# Substitutions in an antibody Fv against an Acidithiobacillus DUF4258 protein

The target is a DUF4258 domain-containing protein from Acidithiobacillus.

Target sequence (residues unprefixed): MDLTLTEHAAFAVQRRGIKVEWIEAAILTPDKTEVRDGKQSFLKCHGERGKMLRVVTREDNHHHVITVYFDRRASC

Starting Fv (heavy chain H:, light chain L:, each numbered sequentially): VH: QVQLVQSGAEVKKPGASVKVSCKAFGYTFTDNVIHWVRQAPGQGLEWVGWIFPRFGEIKYAQKFQGRVTMTRDTSISTAYMELSRLRSDDTAVYYCARNNPRYSPGAFDVWGQGTMVTVSS VL: DIQMTQSPSSVSASVGDRVTIACRASQDIEDDLNWYQQRPGKAPQLLIYAADKLQSGVPSRFSGSGSGTDFTLTINSLQPEDFATYYCQQFYEPPFTFGGGTKLEIK

All structures and effects described here come from calculations on the interface, and none from experiment.

## The heavy-chain loops

The starting Fv is the first baseline. Its CDR-H3 residue H:R102 lies near target K19, which is also positively charged. What does H:R102D do?

Result: Predicted affinity rises, and this mutant becomes the baseline. The aspartate rests against K19, probably replacing repulsion with attraction.

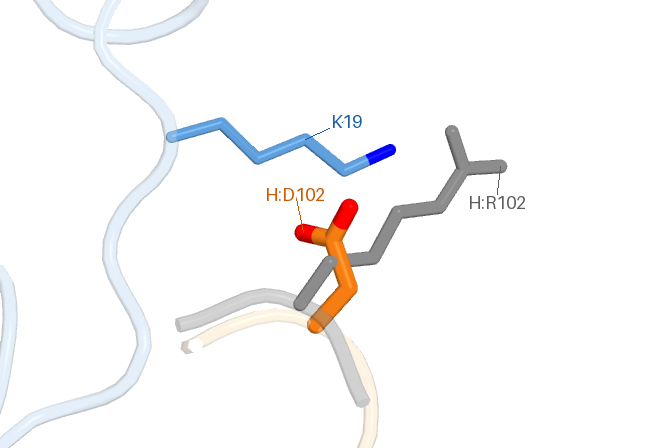
H:R102D beside target K19, with the old side chain gray, the new one orange and the target blue. In every panel, a dashed line is a polar contact in that particular model; the text follows the consensus of the predictions, so the two can differ.

H:I58 in CDR-H2 only grazes target E7, while H:N99 in CDR-H3 lies against Q14 on a target helix. How does H:I58T + H:N99Q fare?

Result: The calculation strongly disfavors it, so the baseline stands. The model finds no reliable binding orientation. The longer glutamine may crowd Q14, though either substitution could be responsible.

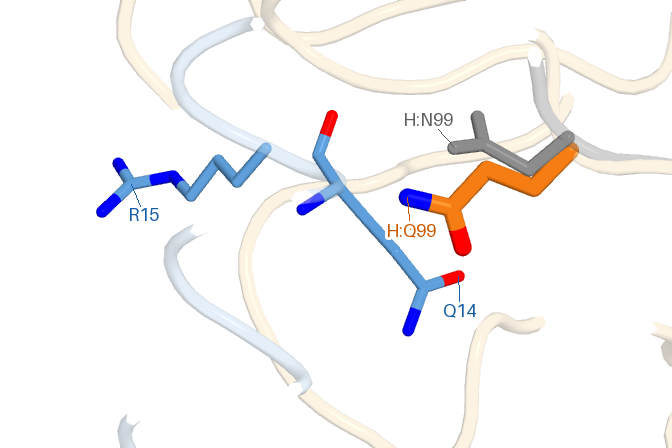
H:N99Q laid onto the baseline pose, with target Q14 and R15.

In CDR-H2, H:F55 touches target L3, L5 and V20, and H:K59 forms a salt bridge with E7. What follows from H:F55Y + H:K59Y?

Result: By the model, this mutant is far less likely to bind, and it is dropped. It cannot be placed on the target with confidence. A hydroxyl on a hydrophobic patch and the loss of a charge pair are both plausible costs.

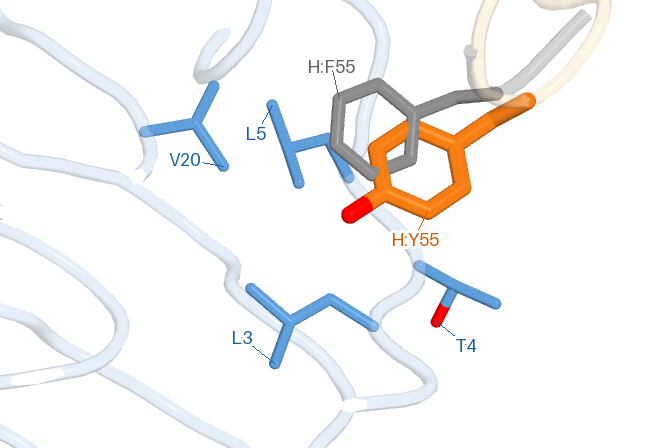
H:F55Y laid onto the baseline pose, with target L3, T4, L5 and V20.

## Around target E24, R15 and F11

H:R54 in CDR-H2 hydrogen-bonds to the backbone of target M1 and pairs with E24. H:P105 in CDR-H3 touches G17, and L:F96 in CDR-L3 touches F11. What is the effect of H:R54Y + H:P105K + L:F96S?

Result: The combination is predicted to be advantageous and becomes the baseline. H:Y54 keeps the M1 bond, lies against V20 and hydrogen-bonds to E24. H:K105 bonds to R15 backbone to backbone, as proline, lacking an amide hydrogen, is less able to do. L:S96 makes no lasting contact. Nearby, H:F55 reaches T4, and H:P101 replaces H:D102 in packing against K19. No single substitution can be credited.

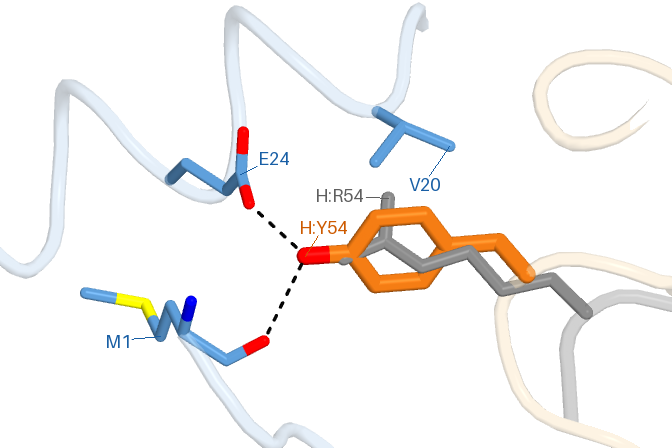
H:R54Y with target M1, V20 and E24.

H:Y54 now meets target M1, V20 and E24, while H:E57, in the same loop, skims L5, T6, E7 and A10. How does H:Y54R + H:E57N compare?

Result: The calculation favors the pair, which is carried forward as the baseline. H:R54 restores the E24 salt bridge and retains M1 and V20. H:N57 hydrogen-bonds to the backbone of target L5 and rests on A10, while H:F55 leaves T4. Removing a negative charge near E7 may also help, but these effects cannot be separated.

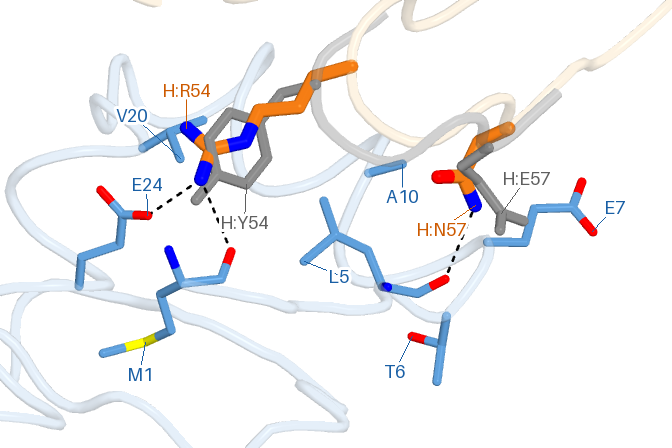
H:Y54R + H:E57N with target M1, L5, T6, E7, A10, V20 and E24.

## The Q14 helix and its flanking loops

H:V33 in CDR-H1 touches target Q14, H:K105 bonds to the R15 backbone, and L:F91 in CDR-L3 covers F11, Q14 and R15. What happens with H:V33T + H:K105P + L:F91Y?

Result: Predicted affinity falls sharply, and the baseline is kept. H:T33 gains hydrogen bonding to Q14, but H:H35 loses its own bond there. H:P105 trades the R15 bond for contact with G17, L:Y91 keeps the same neighbors, and H:F52 shifts from target L5 and V20 to A10 and Q14. The new bonding may displace a better arrangement.

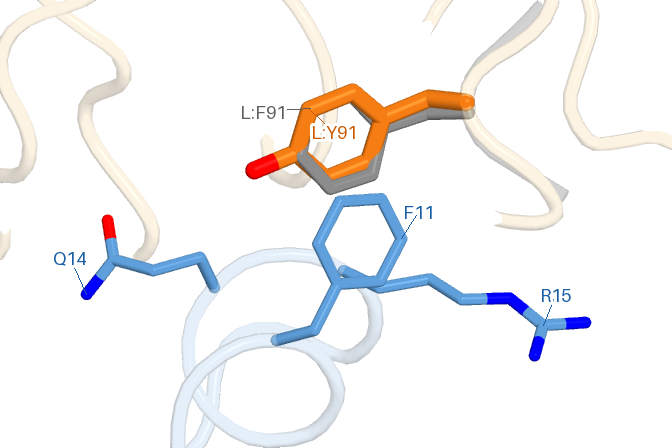
L:F91Y with target F11, Q14 and R15.

H:F52 in CDR-H2 sits against target L5, V13 and V20, and H:P101 against G17 and K19. L:E93 in CDR-L3 brushes F11. What does H:F52V + H:P101S + L:E93V do?

Result: It is predicted to be severely damaging and is set aside. H:V52 scarcely reaches A10, H:S101 retains only K19, and L:V93 stays marginal. H:R54 also loses its M1 bond. Removing the aromatic ring from the hydrophobic patch is a likely contributor.

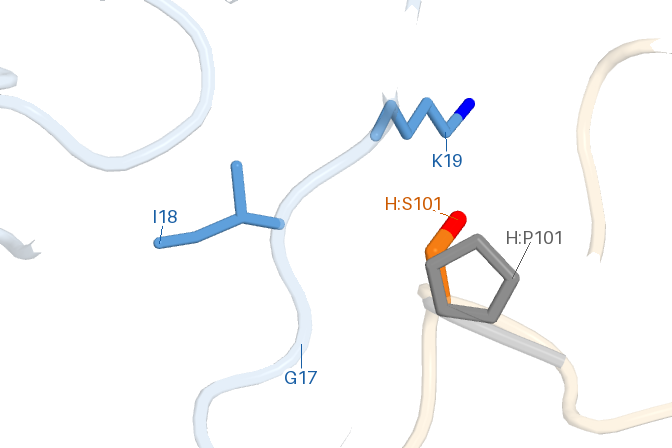
H:P101S with target G17, I18 and K19.

H:N99 contacts target Q14, while in CDR-L3, L:Y92 contacts R15 and L:P94 contacts F11. Where does H:N99R + L:Y92F + L:P94Q stand?

Result: The model rates it less likely to bind than the baseline, which stays. Each position keeps its partner, and H:R99 adds a hydrogen bond to the Q14 backbone. However, H:P101 leaves G17 and K19, and H:R54 loses its M1 bond. Accommodating the long arginine may disturb CDR-H3.

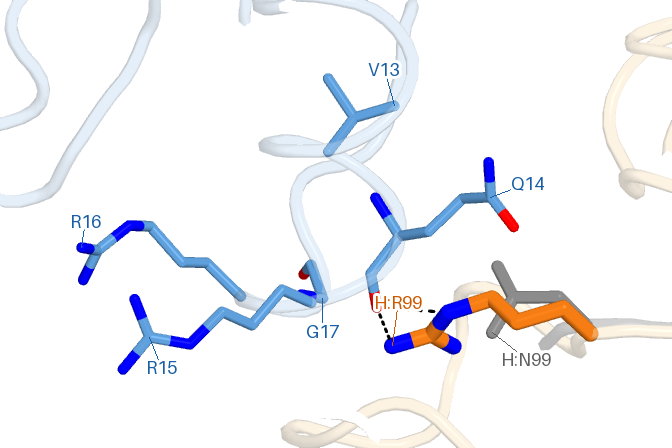
H:N99R with target V13, Q14, R15, R16 and G17.

Within CDR-H3, H:N99 lies against target Q14, and H:P101 against G17 and K19. What comes of H:N99L + H:P101Y?

Result: This pair is heavily disfavored by the calculation and is not kept. H:L99 still touches Q14 and H:Y101 meets I18 and K19, but R15 loses its backbone bond to H:K105 and its packing with L:D32. Exchanging a rigid proline for a bulky tyrosine may reshape the loop, although the leucine could also contribute.

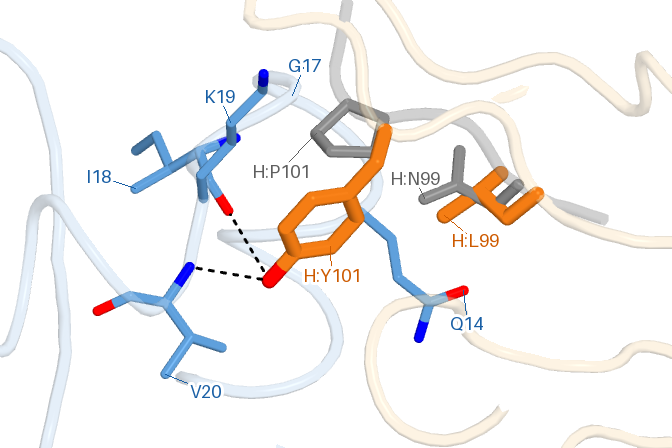
H:N99L + H:P101Y with target Q14, G17, I18, K19 and V20.

## Both chains around F11, Q14 and R15

L:D32 in CDR-L1 lies against target R15 and forms a salt bridge with it. What is the effect of L:D32A?

Result: The substitution is predicted to be tolerated, with about the same affinity, and the baseline is unchanged. Alanine has no stable contact with the target, while a backbone hydrogen bond appears between L:Y92 and R15. That bond may compensate, or the salt bridge may contribute little.

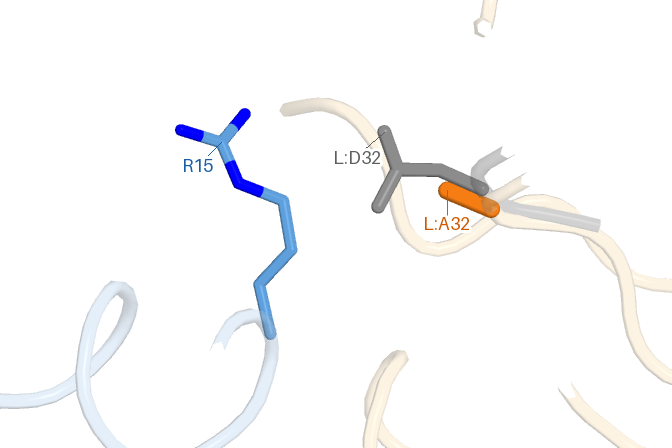
L:D32A with target R15.

H:H35 in CDR-H1 hydrogen-bonds to target Q14, H:R54 engages M1, V20 and E24, and L:F91 spans F11, Q14 and R15. How does H:H35T + H:R54N + L:F91I fare?

Result: Predicted affinity falls steeply, so the mutant is discarded. No dependable complex emerges, leaving its contacts unknown. The smaller side chains may fail to reach their former partners.

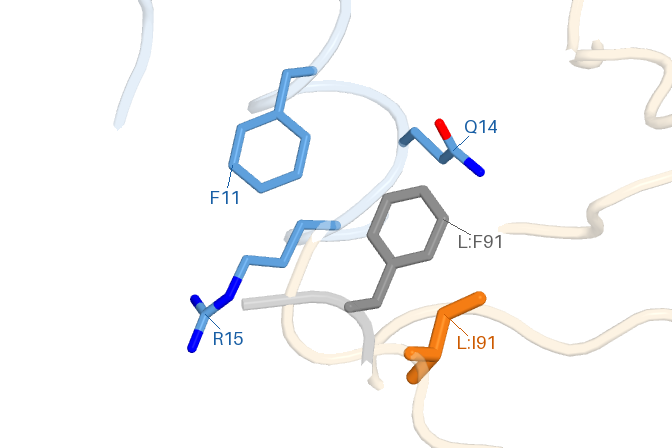
L:F91I with target F11, Q14 and R15.

H:V33 sits against target Q14. What does H:V33L do on its own?

Result: It is predicted to be damaging, and valine stays. Leucine still touches Q14, but CDR-H2 loses the contacts of H:F52 with V13, H:R54 with M1 and H:N57 with A10. The extra bulk probably nudges that neighboring loop away from the target.

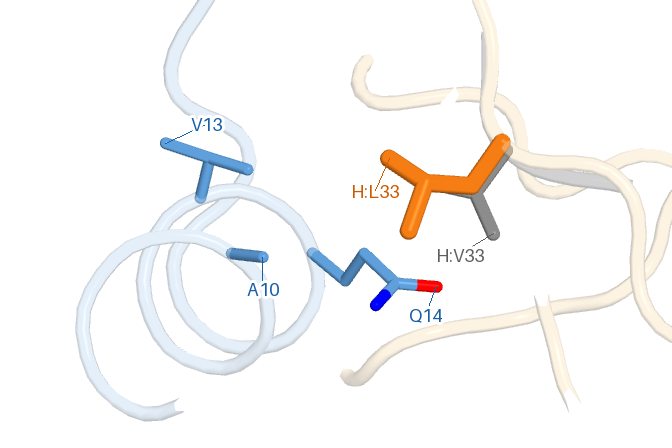
H:V33L with target A10, V13 and Q14.

L:Y92 rests against target R15. What happens when L:Y92F alone removes its hydroxyl?

Result: Predicted affinity is essentially unchanged, and the baseline keeps tyrosine. Phenylalanine also rests against R15, suggesting that the ring suffices. The earlier decline with L:Y92F therefore more likely reflects H:N99R or L:P94Q.

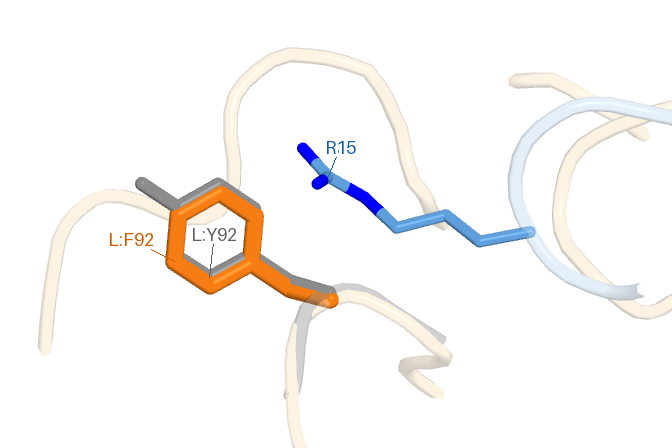
L:Y92F with target R15.

## CDR-H3, CDR-H2 and CDR-L3

H:N99 touches target Q14, H:D102 forms a salt bridge with K19 in this baseline, and H:K105 bonds to the R15 backbone. What follows from H:N99A + H:D102R + H:K105P?

Result: Binding becomes much less likely in the model, and the baseline holds. H:A99 hardly reaches Q14, H:R102 has no persistent partner, and H:P105 touches R15 without the backbone bond. H:P101 also loses K19. Renewed repulsion at K19 would fit the first mutant, but may be only part of the cost.

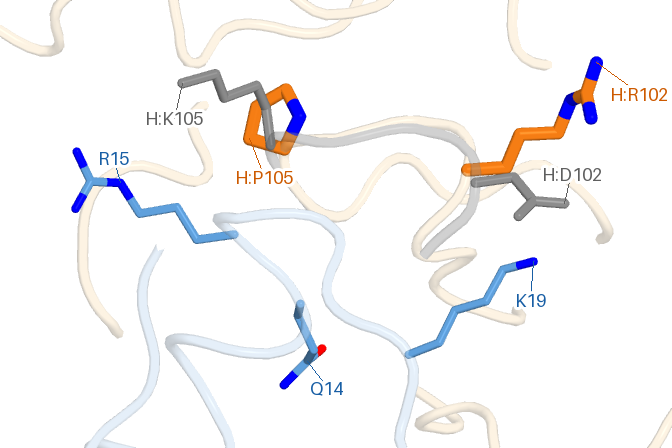
H:D102R + H:K105P with target Q14, R15 and K19.

H:R54 meets target M1, V20 and E24, L:E93 grazes F11, and L:P94 rests against F11. How does H:R54Y + L:E93W + L:P94L compare?

Result: The calculation disfavors it by a wide margin, and it is not adopted. H:Y54 swaps the E24 salt bridge for a hydrogen bond, while L:W93 and L:L94 meet F11 much as before. The R15 backbone bond moves from H:K105 to H:G106, and H:P101 loses K19. These contacts do not clearly explain so large a decline. Since H:Y54 also appears in a favored mutant, altered CDR-L3 shape is a possible cause.

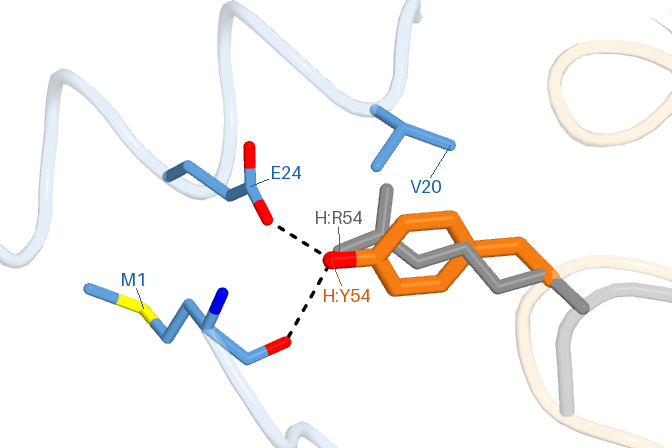
H:R54Y with target M1, V20 and E24.

## The whole interface

The best design overall carries H:E57N + H:R102D + H:P105K + L:F96S. Its predicted affinity is far above that of the start, and its interface is modelled with confidence.

Final sequence: VH: QVQLVQSGAEVKKPGASVKVSCKAFGYTFTDNVIHWVRQAPGQGLEWVGWIFPRFGNIKYAQKFQGRVTMTRDTSISTAYMELSRLRSDDTAVYYCARNNPDYSKGAFDVWGQGTMVTVSS VL: DIQMTQSPSSVSASVGDRVTIACRASQDIEDDLNWYQQRPGKAPQLLIYAADKLQSGVPSRFSGSGSGTDFTLTINSLQPEDFATYYCQQFYEPPSTFGGGTKLEIK

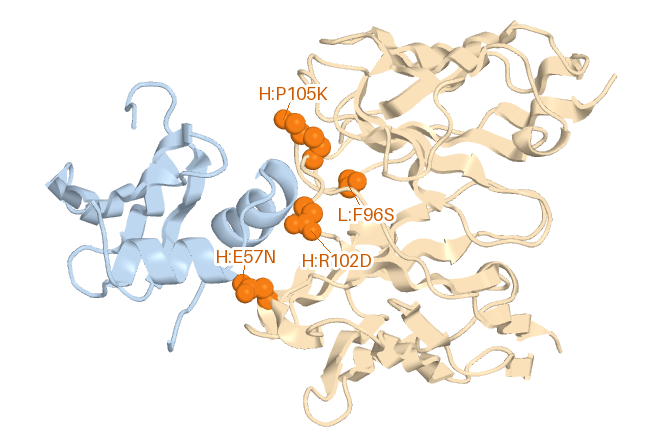
The final complex, with the target pale blue, the binder pale orange and side chains that differ from the start as orange spheres.

The predictions favor a binder that fits closely around target Q14, with compact H:V33, hydrogen-bonding H:H35 and modestly sized H:N99. Aromatic H:F52 and H:F55 cover the hydrophobic patch of target L3, L5, V13 and V20, while L:F91 and L:P94 meet F11. H:N57, H:K105 and H:G106 supply hydrogen bonds to the target backbone.

Complementary charges surround this core: H:D102 at K19, H:R54 at E24 and H:K59 at E7, though only the first is supported by a lone substitution. Beside R15 the model is more permissive, accepting L:A32 or L:F92.

The calculations argue most directly against extra bulk at H:V33 and positive charge facing K19. On the weaker evidence of combined substitutions, they also discourage shrinking H:F52, H:H35 or L:F91, adding hydroxyls to H:F55 or L:F91, replacing H:N99, H:P101 or L:P94, and returning H:K105 to proline.